# Mutations in a minibinder against bacterial methylated-DNA--protein-cysteine methyltransferase

Target sequence: MLSARIDTPVGPMILVHDGATLFAAEFHEDAARIGVSLKRFGLGPVAEATAVPEWLGEAFAAYFAGALTALEGLPTARHFGSDFERAVWAELRRIPAGETRSYGAVARALGSPATGDGGLARAVGTANGRNPLAIVVPCHRVIGADGSLTGYAGGLHRKRWLLAHEGSLVEQPRLL

Starting binder sequence: RRRFDFDDLDFEDAFLEFADALDEDPDEAFDAFFDYMDSRYPGSRRVGRGLRRKYEREGLDNVKAPIALYDAFQRIINAQ

Structure prediction before any mutation:
């Protein structure tokens, strides 16, 4: 495995790849999550950081420049995670930039009779947190049924930034 | 000791560990998850086994069957 660091408007990111396929994408302060994911997936150690491949760097640069679909065509590892997690992450990829879904809506797409943010919606949220491909698998597009951002592994400031960048601003959690 | 151990996990984390275990060894995964539930909610093992038998007859996959279990167990948890 190879690693590359890229600078983005939401801070540095660490990208793990084999020269042809992206395996992990995390914000740099979450780099420990990469090690956990690699171990969980039975992947070998990451070699020293190298220059980002052009195909990978250009896709991220285009996304941040406003080409909101630029990451959709990336060759990514898709065989890792439980069947449940992969089903969740596949549903996330179906959410277009500029749109959001509630956790309950994702749960219902999976066949759960969940209503609101209860029931399977919580397991969807936990699976979102285990997403190894930040932004590329767009877990930032999943929000609470009340419009609240609830959580994001990269921090709510990044989730808010990404949603604003995609034109799908959502009202902040309500004050009581 | 046990191939899978969910003790000390909350339900959400236990379910996700069960989903991982299910892809590895289904029989041991179900047994461990049903033990986890029954230790906290006596009688829930019988509900779990009933749902497992139903889904095995219907040929449901490793996504649909766990979802049905999650929803049934969540109702048990919330009914207390």
């Amino acid at each position: 495995m190879l690693s590359a660091r890229i600078d983005t408007p939401v801070g540095p990111m660490i990208l793990v790849h084999d020269g042809a396929t992206l395996f992990a994408a995390e914000f740099h302060e979450d780099a420990a999550r990469i090690g956990v994911s690699l171990k969980r997936f039975g992947l070998g150690p990451v070699a020293e950081a190298t220059a980002v491949p052009e195909w990978l760097g250009e896709a991220f640069a285009a996304y941040f420049a406003g080409a909101l679909t630029a990451l959709e065509g990336l060759p990514t590892a898709r065989h890792f995670g439980s069947d449940f997690e992969r089903a969740v992450w596949a549903e996330l990829r179906r959410i277009p930039a500029g749109e959001t879904r509630s956790y309950g809506a994702v749960a219902r797409a999976l066949g759960s009779p969940a209503t609101g943010d209860g029931g399977l919606a919580r397991a969807v949220g936990t699976a979102n947190g285990r997403n190894p491909l930040a932004i590329v698998v767009p877990c930032h597009r999943v929000i609470g049924a009340d419009g609240s951002l609830t959580g994001y592994a990269g921090g709510l400031h990044r989730k808010r930034w990404l949603l604003a960048h995609e034109g799908s601003l959502v009202e902040q959690p309500r004050l009581l | 000791r046990r191939r899978f151990d969910f003790d000390d996990l909350d339900f959400e984390d236990a379910f996700l560990e069960f989903a991982d275990a299910l892809d590895e060894d289904p029989d041991e995964a179900f047994d461990a998850f049903f033990d986890y539930m029954d230790s906290r909610y006596p009688g829930s093992r019988r509900v779990g086994r009933g749902l497992r038998r139903k889904y095995e007859r219907e040929g449901l996959d490793n996504v649909k069957a766990p979802i049905a279990l999650y929803d049934a167990f969540q109702r048990i948890i919330n009914a207390q």

All structures and binding changes described here come from a model's prediction and scoring of each variant's interface, not from measurement.

## D71→E

In the starting design, the initial reference, binder D71 on helix 4 hydrogen-bonds to target S112 and rests against P113. Lengthening it to glutamate is predicted to weaken binding. E71 keeps both contacts, but binder I67 no longer touches target S112, so the extra methylene may disturb neighbouring packing. The mutation is dropped.

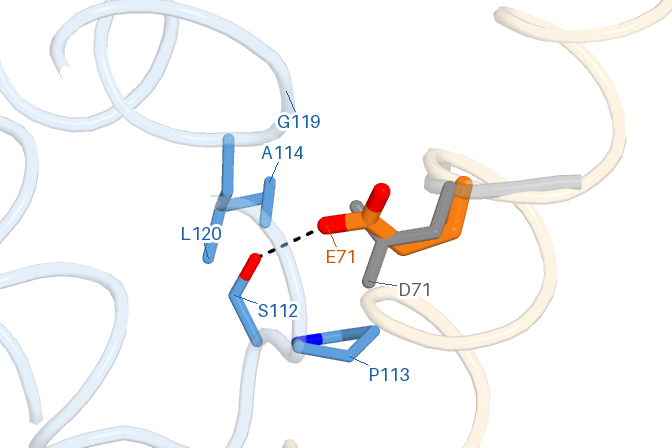
D71→E, with the old side chain in gray, the new one in orange, and target residues including S112 and P113 in blue. Only one of the repeated predictions is pictured each time, with dashes for its possible hydrogen bonds; the text goes by what most predictions agree on, which may be fewer bonds.

## L16→I, A19→E and I67→L

On binder helix 1, L16 lies against target F84, T126 and R130, and A19 grazes S82 and F84. On helix 4, I67 meets target F84, L110, S112 and L120. The variant underperforms severely in silico and is discarded. The model cannot place it reliably. Altered branching or a new charge beside the F84 ring could be responsible, but the effects are not separable.

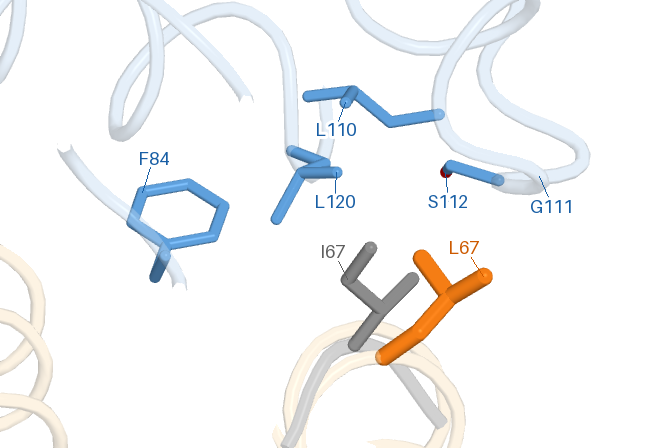
I67→L, with the variant laid onto the reference pose, near target F84, L110, S112 and L120.

## D13→A, D23→S and K64→W

Binder D13 brushes target T126, D23 hydrogen-bonds to the backbone of target D83 despite their like charges, and K64 on helix 4 has no persistent partner. Together the mutations are predicted to be highly damaging, and none is kept. No dependable binding mode emerges, so the contacts cannot identify the cause.

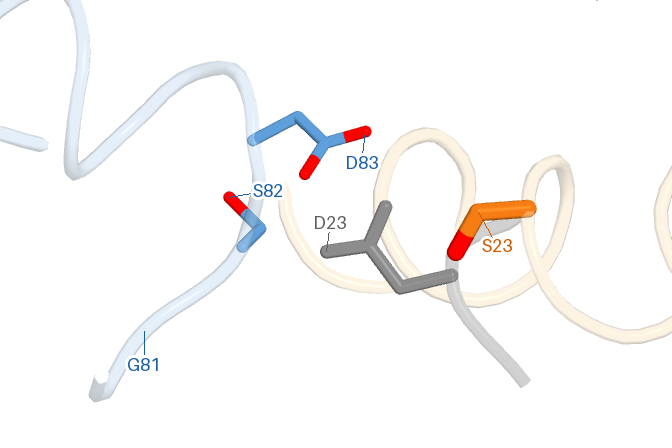
D23→S beside target G81, S82 and D83.

## L16→M

Binder L16, which contacts target F84, T126 and R130, now changes alone. Methionine is predicted to be advantageous, and this variant becomes the reference. M16 retains those partners and adds target E85 and A127, probably because its longer, flexible chain follows the surface more closely. The gain comes despite the loss of two polar links: binder E12 to the backbone of target A123, and binder E17 to target R130.

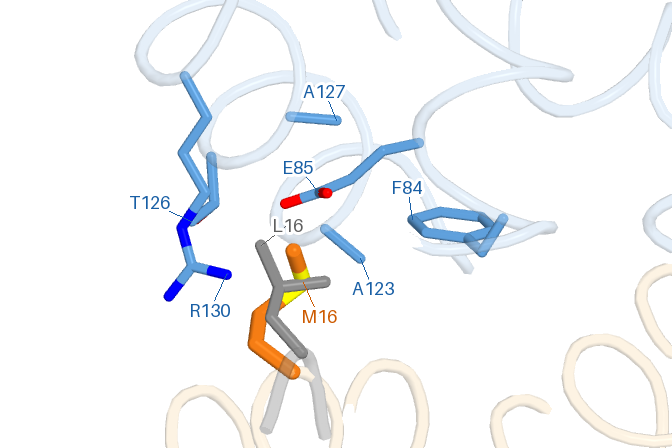
L16→M among target F84, E85, T126, A127 and R130.

## D20→E

Binder D20 on helix 1 forms salt bridges with target R40 and R130 but lies near the acidic E85. Glutamate is predicted to be tolerated, with no clear gain, and the reference stands. E20 pairs only with R40 and avoids E85, so reduced repulsion may offset the lost bridge.

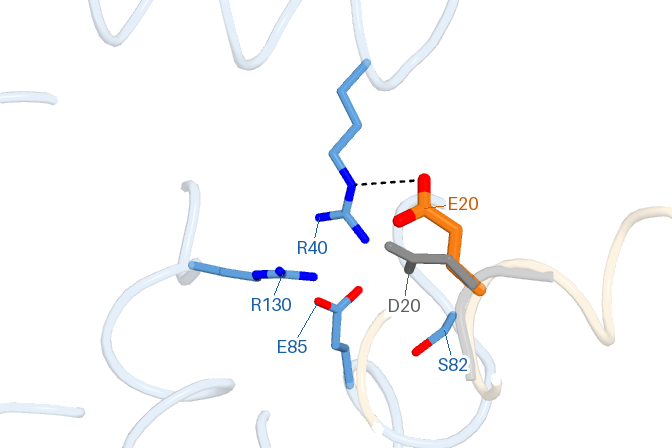
D20→E near target R40, E85 and R130.

## D38→E

Binder D38, on helix 2, makes no lasting contact with the target. The variant is level with the reference by the score and is not adopted. E38 also finds no partner, consistent with a conservative change outside the interface.

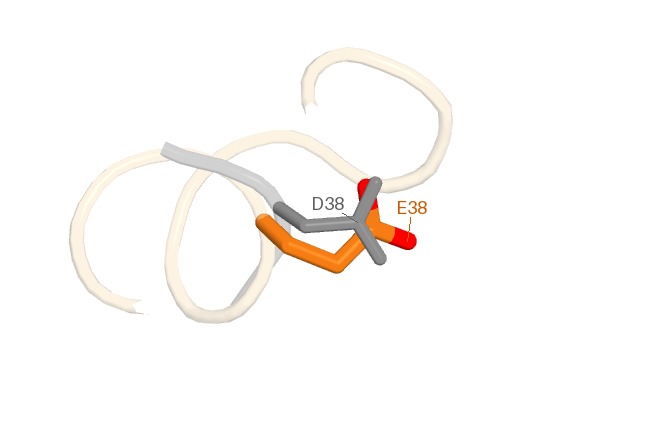
D38→E, with no target residue close enough to be drawn.

## V63→L

Binder V63 on helix 4 sits against target D83 and A87. The leucine variant is expected to be a much weaker binder and is rejected. Its placement is uncertain, but one possibility is that the site lacks room for a larger side chain.

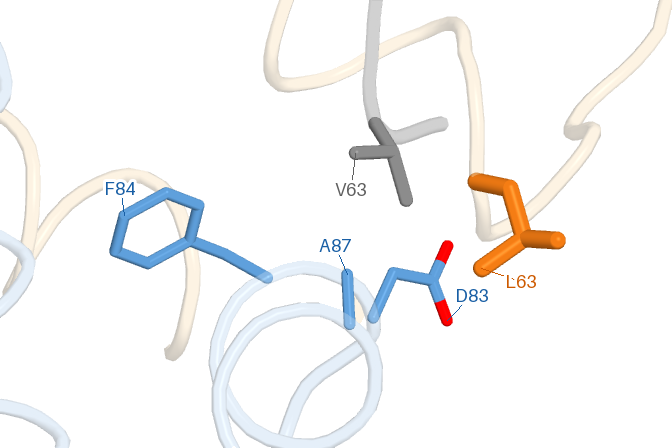
V63→L facing target D83, F84 and A87.

## M16→H, D23→K and Y70→S

Binder M16 covers target F84, E85, T126, A127 and R130, while D23 lies near the like-charged target D83. Binder Y70 on helix 4 contacts target G119, L120 and A123 and hydrogen-bonds to the G119 backbone. The combination is far inferior by the score, leaving the reference unchanged. No trustworthy complex is obtained. Although lysine could complement D83, reduced nonpolar packing at binder positions 16 and 70 may outweigh any such benefit.

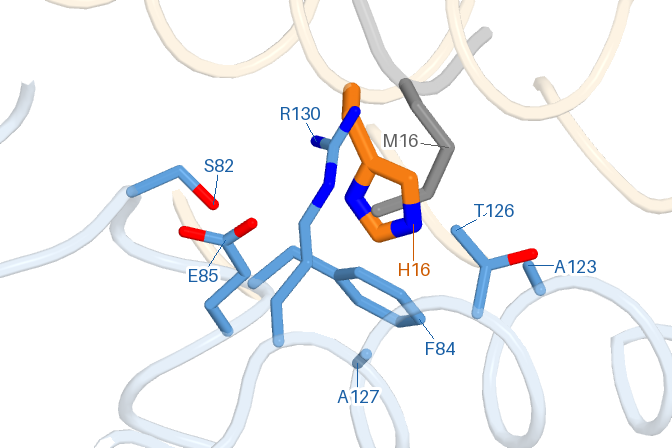
M16→H among target F84, E85, T126, A127 and R130.

## N62→S, V63→A and I67→V

Binder loop residue N62 touches and hydrogen-bonds to target D83. V63 meets target D83 and A87, and I67 meets target F84, L110, S112 and L120. Shortening all three is predicted to weaken binding greatly, and the variant is set aside. The model settles on no clear arrangement, perhaps because too much packing volume disappears at once.

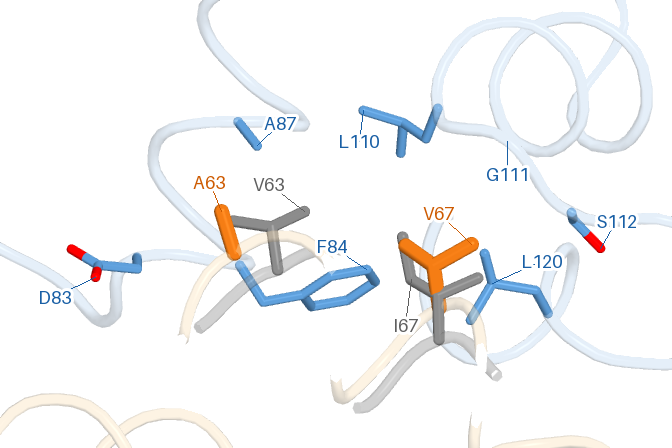
I67→V and V63→A near target D83, F84, A87, L110 and L120.

## I67→A

Here binder I67 changes alone, opposite target F84, L110, S112 and L120. Alanine is predicted to be strongly damaging, so isoleucine stays. A67 reaches only L120, and binder Y70 loses its hydrogen bond to target G119. Binder D23 and D71 gain hydrogen bonds to the backbones of target D83 and L120, respectively, but these apparently cannot compensate for a poorly covered hydrophobic patch.

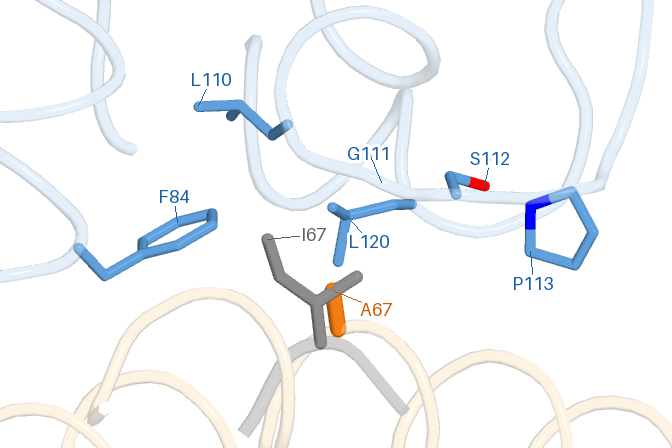
I67→A opposite target F84, L110, S112 and L120.

## M16→T, D23→K and V63→I

Binder M16 spans target F84, E85, T126, A127 and R130, D23 neighbours target D83, and V63 contacts target D83 and A87. This variant underperforms by a wide margin in silico and is not retained. Its contacts cannot be assigned with confidence. Threonine's short reach and low helix propensity may contribute, as may the charge reversal or added bulk at position 63.

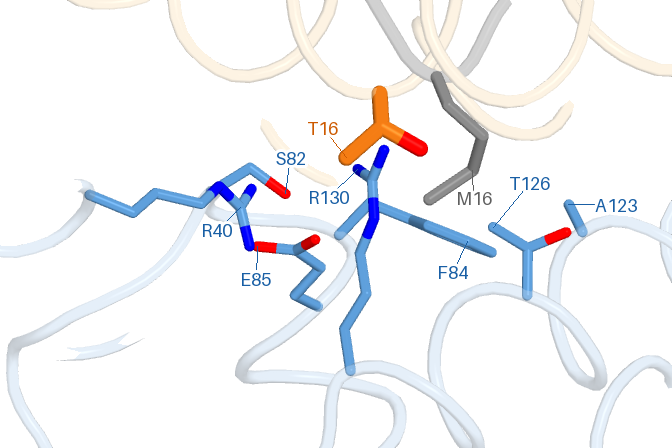
M16→T near target F84, E85, T126 and R130.

## D20→E, N62→Q and I67→V

Binder D20 bridges target R40 and R130, N62 hydrogen-bonds to target D83, and I67 covers target F84, L110, S112 and L120. The set is predicted to be tolerated without improvement, and the reference is unchanged. E20 keeps only the R40 bridge, Q62 just skims D83, and V67 loses L110 alone. Valine thus seems adequate here, which suggests that N62→S, V63→A or their combination with I67→V caused the earlier decline.

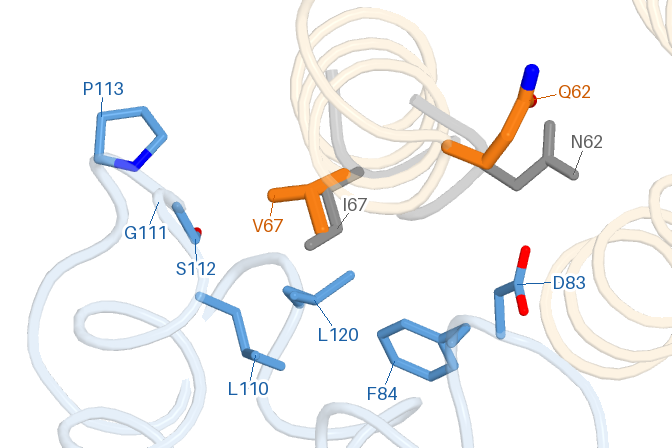
I67→V and N62→Q near target D83, F84, L110, S112 and L120.

## D20→E, L51→V and Q74→D

Binder D20 pairs with target R40 and R130, whereas binder L51 (helix 3) and Q74 (helix 4) have no consistent target contacts. The three mutations together are predicted to strengthen binding, and all enter the new reference. E20 bridges target R40, V51 stays off the interface, and D74 lightly touches target G119. Elsewhere, binder E17 regains its bridge to target R130, and binder D23 gains contact with target S82 and a hydrogen bond to the D83 backbone. A subtle repositioning of helix 1 may explain the gain. D20→E alone is neutral, and no single mutation can be credited.

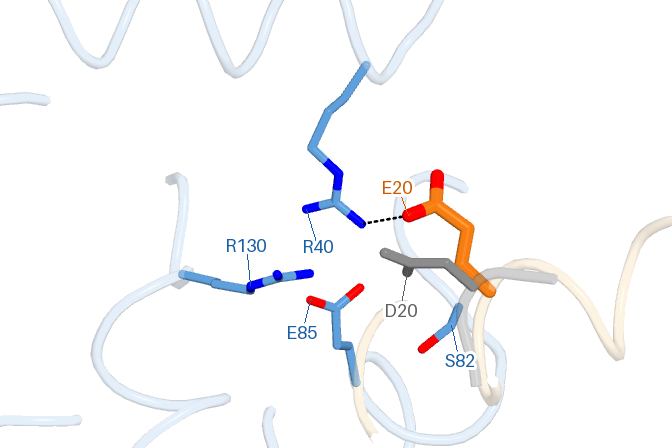
D20→E with target R40, S82, E85 and R130.

## F15→M

Binder F15 on helix 1 lies against target F84 and A123. With methionine, the design is expected to be a far weaker binder, and F15 is kept. No reliable bound geometry results, which suggests that a flexible chain cannot replace the broad, rigid ring next to F84.

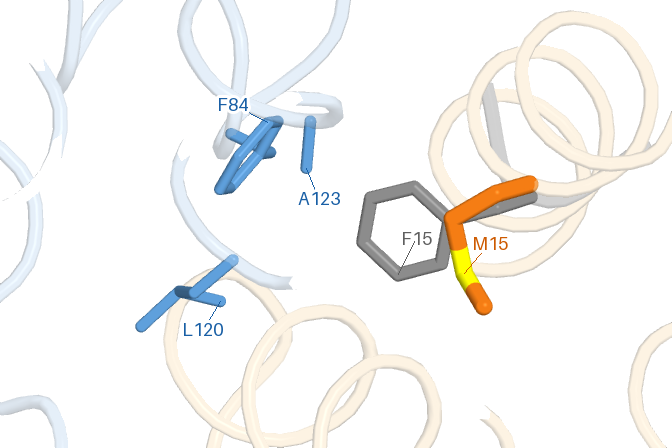
F15→M beside target F84, L120 and A123.

## E17→I

Binder E17 on helix 1 forms a salt bridge with target R130. The variant performs much like the reference in silico and is not carried forward. I17 has no stable target contact, so the bridge appears to contribute little, as is common for solvent-exposed ion pairs.

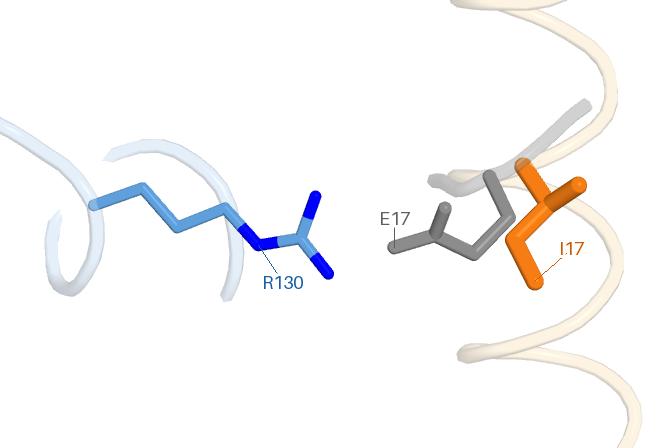
E17→I near target R130.

## N62→D

In the current reference, binder N62 rests against target D83. Aspartate is inferior by the score, and asparagine remains. D62 keeps the contact but puts a negative charge beside D83, while binder D23 loses its packing against target S82 and D83 and its backbone hydrogen bond. Repulsion probably loosens this part of the interface.

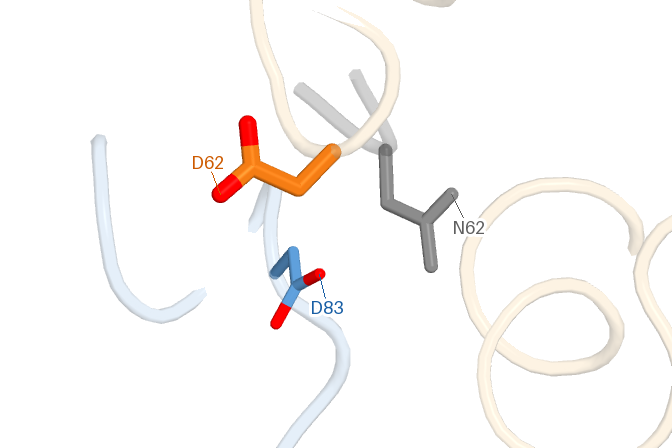
N62→D beside target D83.

## Final design: L16→M, D20→E, L51→V and Q74→D

The best design carries these four mutations. It is far superior to the starting design by the score, and its interface is predicted with confidence.

Final binder sequence: RRRFDFDDLDFEDAFMEFAEALDEDPDEAFDAFFDYMDSRYPGSRRVGRGVRRKYEREGLDNVKAPIALYDAFDRIINAQ

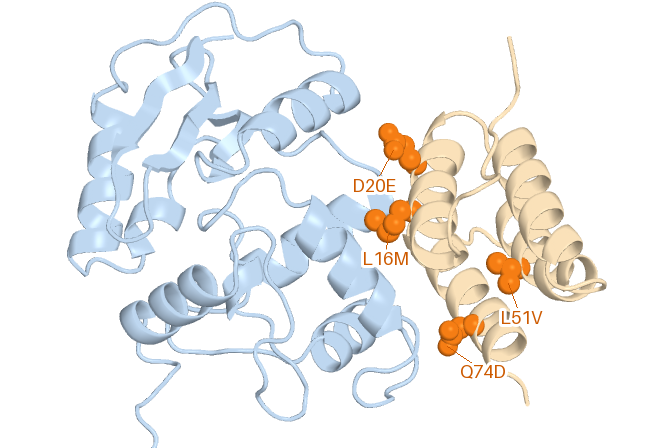
The final complex, with the target in pale blue, the binder in pale orange, and side chains that differ from the start as orange spheres.

## What the predictions favor

The predictions favor nonpolar side chains on binder helices 1 and 4, gathered around target F84, L120 and A123. Position 15 prefers phenylalanine to methionine, while position 16 benefits from methionine's reach. Position 67 needs a substantial hydrophobic side chain: isoleucine serves, valine is tolerated in one combination, and alanine appears too small. Position 63 favors valine, as every variant altering it fares much worse, although only leucine is tested alone. Binder Y70 covers target G119, L120 and A123, but its individual contribution is not isolated.

Around this core, the favored design pairs binder E12 with target R122 and binder E20 with target R40, and has hydrogen bonds from binder D23 and D71 to the target's D83 backbone and S112, respectively. The bridge from binder E17 seems dispensable. The predictions argue against lengthening D71, placing an acid at binder position 62 beside target D83, enlarging V63, or stripping hydrophobic cover from target F84.